# Recognition of an HTH cro/C1-type protein by a minibinder

The binder covered a surface with two parts. One was a set of β-strands near the target's amino terminus, offering backbone groups for hydrogen bonding. The other was a largely nonpolar patch of helices and loops that included the target's carboxyl terminus. The target was an HTH cro/C1-type domain-containing protein, and the binder a 93-residue miniprotein. All structures and effects on binding described here were computed rather than measured, and may be mistaken.

Target sequence: MNARTNIQVINGPDGKPAYVVIPYAEYVSEHSAERGLIPHEVVSLTVDGATPVRAWREHLGLTQVEVAARMGISQSAYAQQEGSDRLRKASREKIATALGITAAQLDF

Starting binder sequence: SNVFYPVEIDKNGEPIVDKEVLEALKNDRFYSKLSKKYKLVNAYELEDEKYIYVLLIFKKDKDSEIAFPYLAQYDKKTKEIKLDPRVILPLNQ

Predicted starting complex, target first:
Amino acid sequence: MNARTNIQVINGPDGKPAYVVIPYAEYVSEHSAERGLIPHEVVSLTVDGATPVRAWREHLGLTQVEVAARMGISQSAYAQQEGSDRLRKASREKIATALGITAAQLDF
Amino acid sequence: SNVFYPVEIDKNGEPIVDKEVLEALKNDRFYSKLSKKYKLVNAYELEDEKYIYVLLIFKKDKDSEIAFPYLAQYDKKTKEIKLDPRVILPLNQ
Repeated sequence: MNARTNIQVINGPDGKPAYVVIPYAEYVSEHSAERGLIPHEVVSLTVDGATPVRAWREHLGLTQVEVAARMGISQSAYAQQEGSDRLRKASREKIATALGITAAQLDF
Repeated sequence: SNVFYPVEIDKNGEPIVDKEVLEALKNDRFYSKLSKKYKLVNAYELEDEKYIYVLLIFKKDKDSEIAFPYLAQYDKKTKEIKLDPRVILPLNQ
């Protein structure tokens, strides 16, 4: 007998299913573009001390030189921004563009 | 059934669940780091014959746009707990 994955749900106030809860890996295997999600590797790196920017860059397999080039700045200027605990909104937006993610995905 | 029910969050930001499950969560290295850095904003519980599941929804803070849910699976026999990421999607009829 094949094991079947039971669908886990959260009901709404009316007692009917309102949300479905699915494994992250199952969802991303069906959806190639991820917006509004933070991968486990990225979260794991941040809880171990990485800034969100560094965690995303490492997860995406990009070097600091590559990201800096996309932004039109020096590697050292990028590294300083990447290491910052406090990025201004404009800086987050530029970095997010260079990484190919949304600015919201850096604000965690 | 496979329906999650909400549980409350205590003053320390921990889910209010069975003592044995909470102890296993607090002893899990990833959960400890996650709860220290991020805010638990919602939690849910589901139980079957083998497992107690705690769905944990974390954010940077209450007002943050991005949430990252994790499911803690507590094995009632082995007393082991394991956290895996989840996606929560709205259902429309």

In the starting model, binder residues 85 to 91 ran along target residues 18 to 24, while the binder's amino terminus paired with target Val9. The binder's second helix and third strand faced target His40, Val43, Val47 and Phe108. Each mutant was made from the running best, initially the starting design, and compared with it. All replacements were in the binder.

## The binder's fourth strand

The first mutant combined Y38R and V87E, and was predicted to destabilize the complex severely. Binder Tyr38, in a loop, had hydrogen-bonded to target Thr46 and rested against Val47 and Phe108. Binder Val87 had paired its backbone with target Ile22 and placed its side chain among Tyr24, Tyr27 and Leu37. The mutant could not be positioned reliably, so its contacts were unknown. Both replacements brought charge into largely nonpolar surroundings, where shedding water is costly, and either could have been responsible.

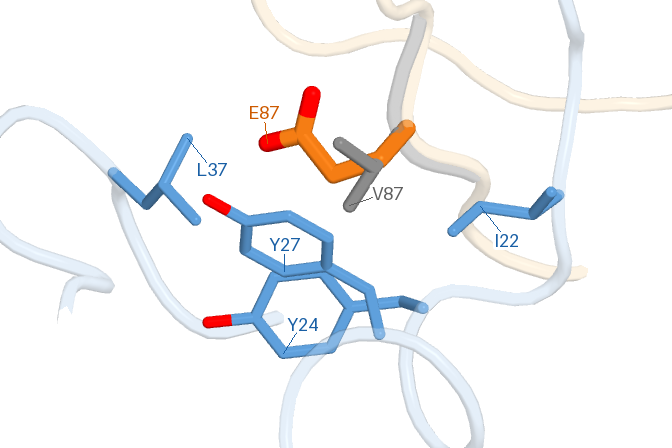
The V87E site, with the binder's old side chain in gray, its new one in orange, and target Ile22, Tyr24, Tyr27 and Leu37 in blue. The close-ups each come from a single predicted structure, whose polar contacts are dashed; some don't hold up in repeat predictions, and the text doesn't count them.

R86V, in the same strand, was expected to enhance affinity and became the running best. The arginine had lain across target Val21, Ile22 and Pro23 without forming a salt bridge. Valine kept the contacts with Val21 and Ile22 and gave up Pro23. A compact, β-branched side chain favors strand geometry, and it probably suited this nonpolar spot better than a long, flexible, charged one.

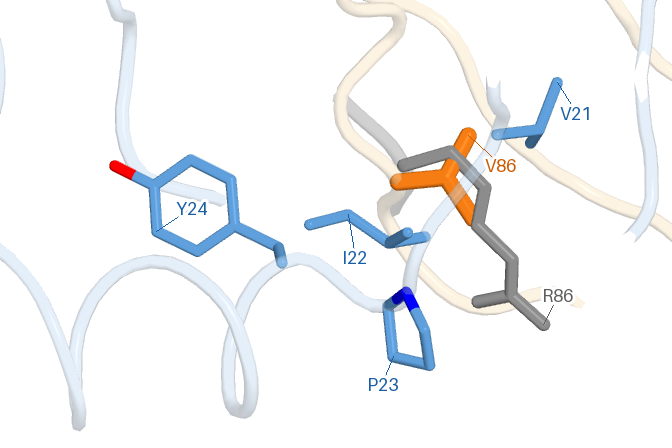
R86V beside target Val21, Ile22, Pro23 and Tyr24.

Pairing I66V with V87A gave what was expected to be a much weaker binder. In its loop, binder Val66 still reached target Ile38 and Ala104 but no longer Gly36. Binder Ala87 kept the backbone bond to target Ile22 and the contact with Tyr27, but lost Tyr24. Less nonpolar surface was presumably buried at both sites, though their shares of the loss could not be separated.

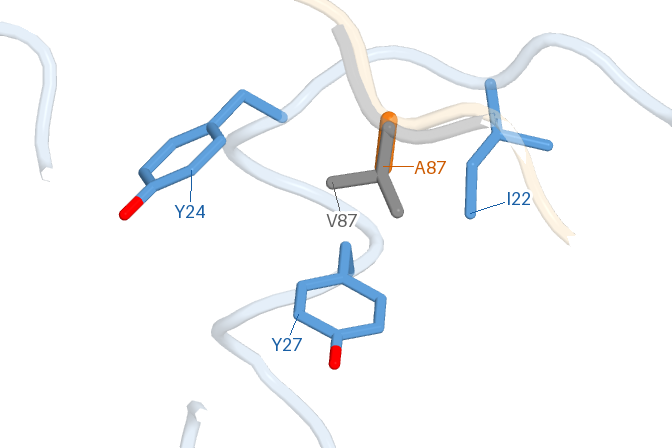
V87A with target Ile22, Tyr24 and Tyr27.

## The amino terminus and the helical patch

With F4L and L71Q, the modelled interface improved, and both replacements entered the running best. Binder Leu4 reproduced the phenylalanine's contacts with target Gln8, Ile10 and Val21, and its backbone bond to Val9. In the third strand, binder Leu71 had only grazed target Gln8, whereas Gln71 formed a hydrogen bond with it. Binder Ile66 also gained contact with target Gln105. Matching one amide with another offered a plausible explanation, but neither replacement was tested alone.

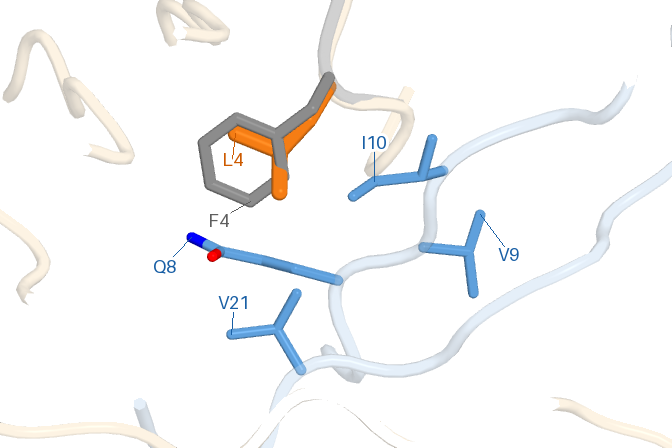
F4L near target Gln8, Val9, Ile10 and Val21.

F30Y, in the second helix, was computed to be strongly unfavorable. The new ring met the same target residues as the old: His40, Ser44 and Val47. However, binder Lys37 and Tyr38 both lost contact with target Val47, and binder Ile66 with target Gly36. The added hydroxyl found no hydrogen-bond partner on the target, and accommodating it may have displaced the neighboring parts of the binder.

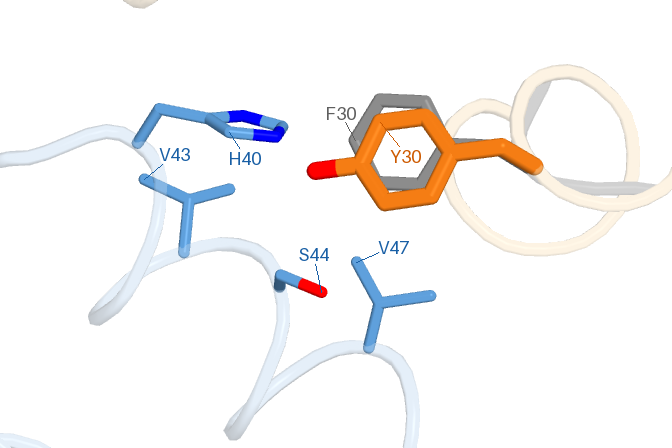
F30Y facing target His40, Val43, Ser44 and Val47.

The mutant carrying K33L and P90L was expected to reduce affinity sharply. Binder Lys33, in the second helix, had lain against target Val47 while forming a salt bridge with Asp48. Binder Pro90, in the fourth strand, had rested on target Tyr19. No dependable model of the complex emerged. Leucine could supply neither lysine's charge nor proline's backbone constraint, and the loss of either might have mattered.

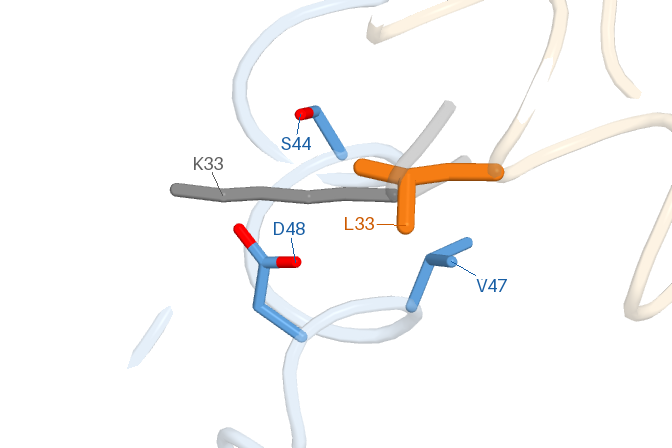
K33L with target Ser44, Val47 and Asp48.

Y70V was predicted to destabilize the complex greatly. From the third strand, binder Tyr70 had both pressed against target His40 and hydrogen-bonded to it. The mutant's placement was too uncertain for contacts to be assigned. Valine lacks the reach, the ring and the hydroxyl of tyrosine, so it probably could not engage the histidine in either way.

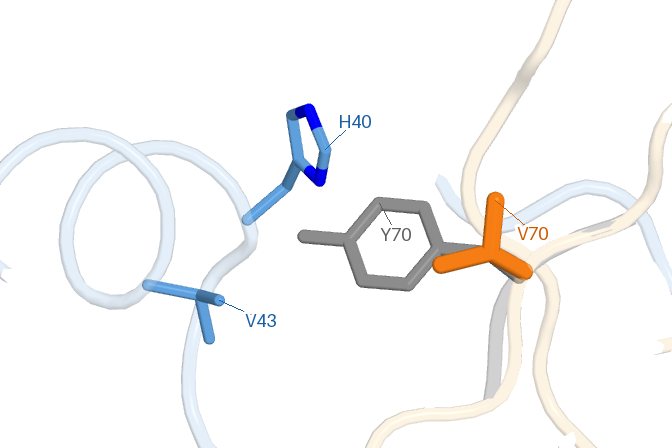
Y70V opposite target His40 and Val43.

## The binder's sheet and flanking loops

E65K together with V86T was computed to be highly unfavorable. Binder Glu65, in a loop, had only brushed target Ala104, while binder Val86 had covered target Val21 and Ile22. Again the binding arrangement was unresolved. Threonine resembles valine in shape but would bring a hydroxyl to a nonpolar contact. The charge reversal at position 65, not far from target Asp107, could also have altered the interface, and the cause remained open.

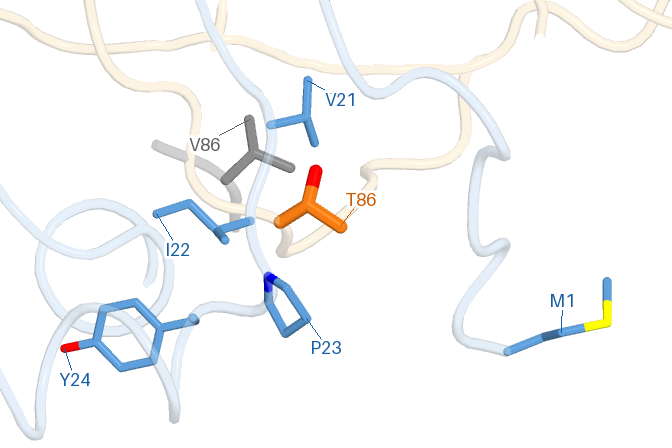
V86T near target Val21, Ile22, Pro23 and Tyr24.

Y53Q and Q71R left predicted affinity about the same, and were not kept. In the second strand, binder Tyr53 had scarcely met target Gln8, whereas Gln53 hydrogen-bonded to it. Binder Arg71 preserved the hydrogen bond to that same glutamine and also lay against it. The site appeared to accept different polar partners without rewarding extra bonding, perhaps because such bonds merely replaced ones with water.

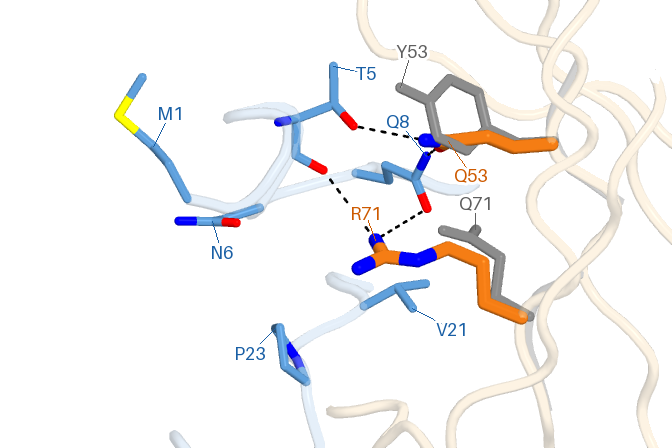
Q71R and Y53Q around target Gln8, with Thr5, Asn6, Val21 and Pro23 also drawn.

The combination of K33Y and L91G was expected to be a far weaker binder, and it yielded no trustworthy bound structure. Tyrosine at binder position 33 could not maintain the salt bridge to target Asp48. Binder Leu91, just past the fourth strand, had touched target Pro17, Ala18, Tyr19 and Val20 and made a backbone bond to Ala18. Glycine removed that side chain and would have loosened the backbone, but the damage could not be assigned to one site.

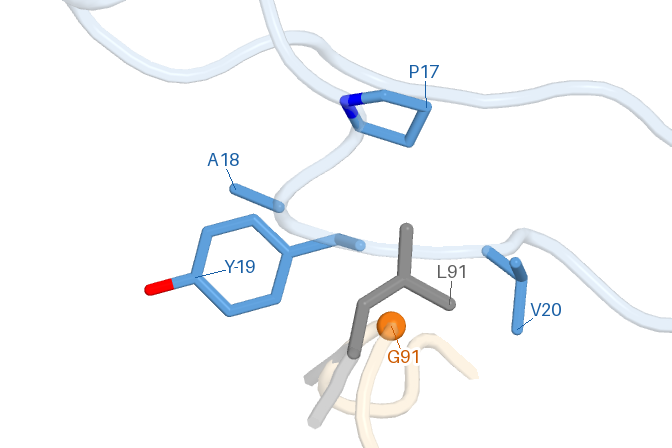
L91G alongside target Pro17, Ala18, Tyr19 and Val20.

L89V was predicted to stabilize the complex and was carried into the running best. Like the leucine, binder Val89 bonded through its backbone to target Val20 and touched Ile22 and Tyr27. Elsewhere, binder Leu4 lost contact with target Val21. The contacts therefore did not explain the gain. Valine's preference for β-structure may have helped hold the fourth strand in its pairing conformation.

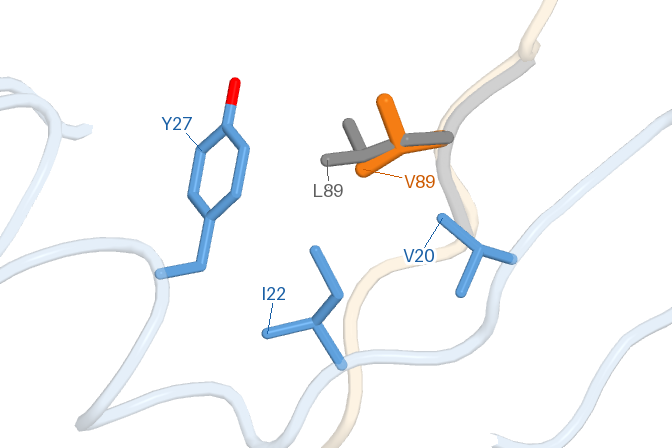
L89V against target Val20, Ile22 and Tyr27.

When I66R was combined with V86Y, the modelled interface deteriorated markedly. Binder Arg66 retained target Gly36 and Ile38 and added a hydrogen bond to the Gly36 backbone, but lost Gln105. Binder Tyr86 extended beyond target Val21 and Ile22 to Pro23, and binder Leu4 regained Val21. Meanwhile, binder Asn2 lost its bond to the target Ile7 backbone, and binder Val3 and Val89 parted from target Asn11 and Ile22, respectively. One or both of the larger side chains may have shifted the strand pairing at a cost that outweighed the new contacts.

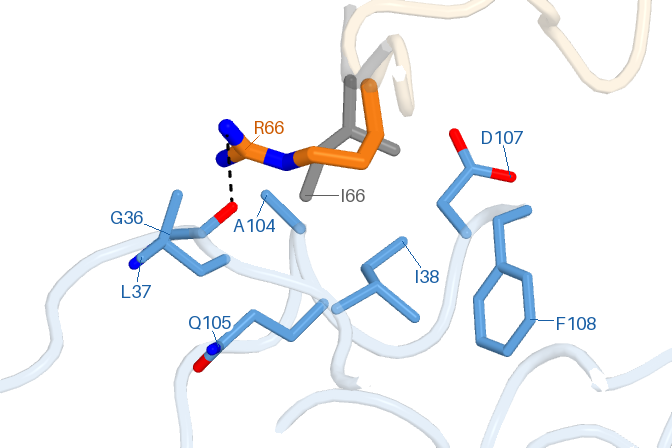
I66R among target Gly36, Leu37, Ile38, Ala104, Gln105, Asp107 and Phe108.

## Around target Gln8 and Phe108

L46R, in the first strand, was computed to be essentially neutral and was not adopted. Binder Arg46 maintained leucine's contact with target Gln8 and added a hydrogen bond to it. Binder Leu4 recovered target Val21, while binder Val3 lost target Asn11 and binder Val89 lost target Ile22. Once again, another hydrogen bond to Gln8 brought no net predicted benefit.

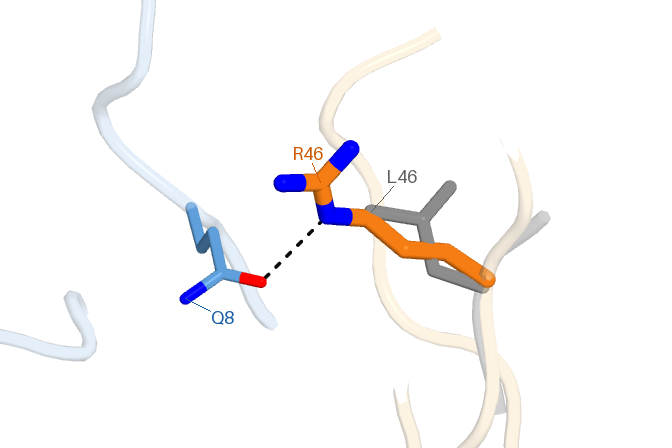
L46R next to target Gln8.

L46I with F68V was expected to reduce affinity. Binder Ile46 made only marginal contact with target Gln8. In the third strand, binder Phe68 had spanned target Ile38, Val43 and Phe108, whereas valine reached only Val43. Binder Ile66 gained target Ala104 and Phe108 while losing Gln105, and binder Tyr70 gained target Val43, as though neighbors were partly filling the gap. Loss of the ring seemed the likelier cause, although the weakened Gln8 contact could have contributed.

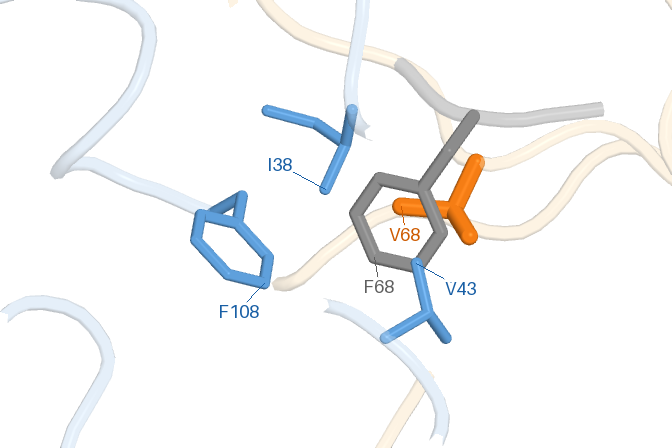
F68V facing target Ile38, Val43 and Phe108.

Expected affinity hardly changed when V3T accompanied L46R, and the running best stood. Binder Thr3 only skimmed target Val9 and Asn11, against which valine had rested. Binder Arg46 again hydrogen-bonded to target Gln8, and among other small shifts, binder Asn2 gained a bond to the target Thr5 backbone. Since L46R alone had been neutral, the side-chain contacts at position 3 appeared to contribute little.

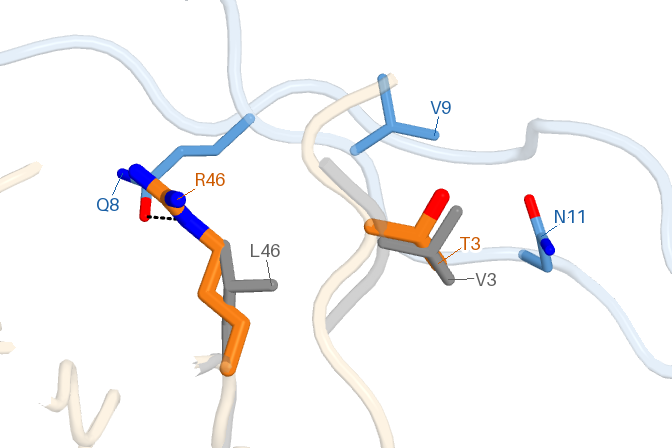
V3T and L46R with target Gln8, Val9 and Asn11.

## Nonpolar contacts on strands and helix

V86A gave what was expected to be a weaker binder. Binder Ala86 made only glancing contact with target residues Val21 through Tyr24, where valine had sat firmly on Val21 and Ile22. Binder Asn2 also lost its bond to the target Ile7 backbone, although binder Leu4 regained target Val21. With both arginine and alanine faring worse than valine, the site appeared to prefer a nonpolar group of intermediate size.

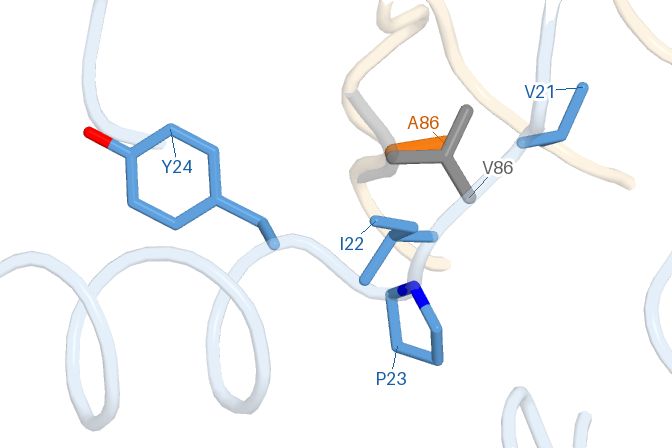
V86A beside target Val21, Ile22, Pro23 and Tyr24.

L4V was predicted to leave the stability of the complex nearly unchanged, so leucine stayed. Binder Val4 kept the contacts with target Gln8 and Ile10 and the backbone bond to Val9. Binder Leu55 and Ile88 newly touched target Ile10, possibly compensating for the smaller side chain.

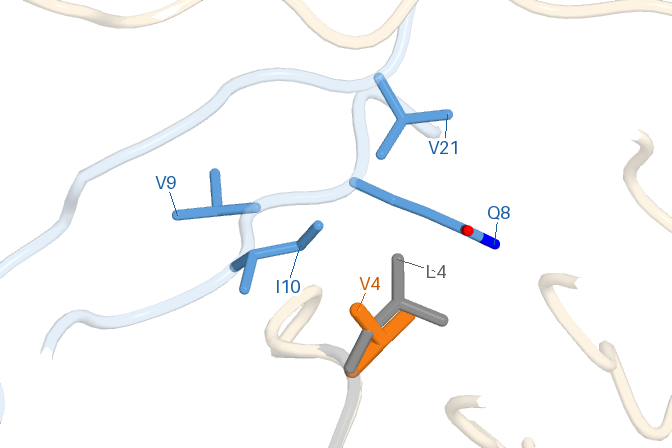
L4V near target Gln8, Val9, Ile10 and Val21.

The modelled interface deteriorated badly with F30L. Binder Phe30 had covered target His40, Val43, Ser44 and Val47, but leucine reached only His40. Binder Tyr38 lost its hydrogen bond to target Thr46, and binder Ile66 and Val87 lost target Gln105 and Leu37, respectively. Together with F30Y, this suggested a closely fitted site that required a broad ring and had no place for a hydroxyl.

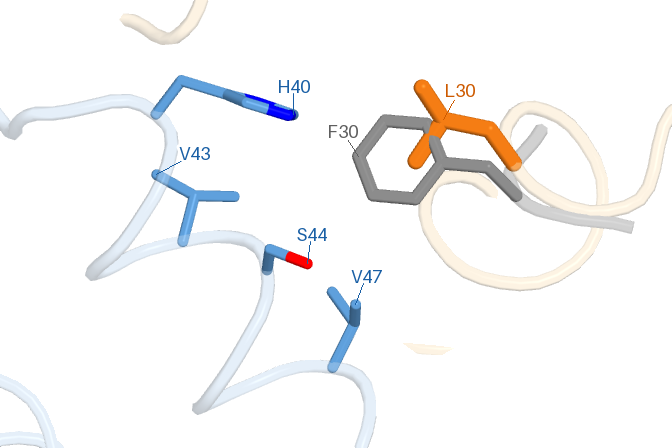
F30L facing target His40, Val43, Ser44 and Val47.

L91K had little effect on predicted affinity and was not retained. Binder Lys91 preserved the backbone bond to target Ala18 and the contacts with Pro17 and Ala18, but lost Tyr19 and Val20. Binder Phe68 also lost target Ile38. At the end of the paired strand, lysine's hydrocarbon stem could probably stand in for part of leucine while its charge remained in water.

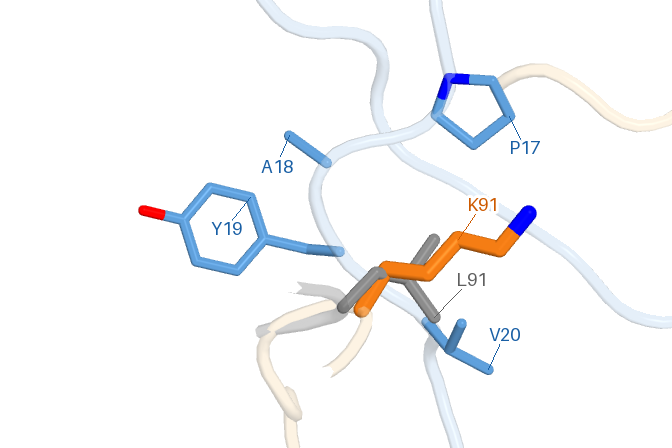
L91K alongside target Pro17, Ala18, Tyr19 and Val20.

## What the surface favored

The best design overall carried F4L, L71Q, R86V and L89V. Its interface was modelled with confidence, and it was expected to be a much stronger binder than the starting design.

Final binder sequence: SNVLYPVEIDKNGEPIVDKEVLEALKNDRFYSKLSKKYKLVNAYELEDEKYIYVLLIFKKDKDSEIAFPYQAQYDKKTKEIKLDPVVIVPLNQ

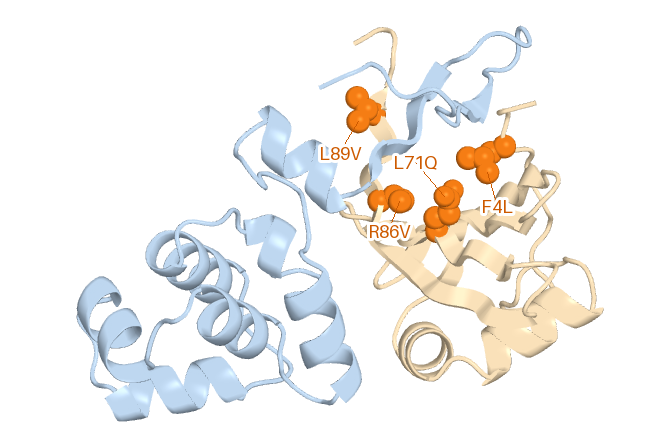
The whole final complex, with the target in pale blue, the binder in pale orange, and side chains that differ from the start as orange spheres.

The predictions favored a binder strand paired with the backbone of target residues 18 to 24, with valine at binder positions 86, 87 and 89. The evidence was direct at 86 and 89, whereas Val87 was replaced only in double mutants. On the helical patch, they favored aromatic side chains: Phe30 across the target helix from His40 to Val47, Tyr70 bonded to target His40, and probably Phe68 against target Ile38, Val43 and Phe108. Binder Lys33, with its salt bridge to target Asp48, also appeared worth preserving, as did binder Tyr38 and Ile66, though none was tested alone.

The margins allowed more freedom. Binder position 4 accepted leucine or valine, and positions 3, 46 and 91 tolerated a polar or charged side chain. A polar partner for target Gln8 at binder position 71 accompanied a predicted gain, but further hydrogen bonds to that residue added nothing evident. The predictions argued against shrinking the aromatic side chains on the helical patch, adding a hydroxyl at position 30, or trimming position 86 to alanine, and more tentatively against polar or bulky groups at positions 86 and 87.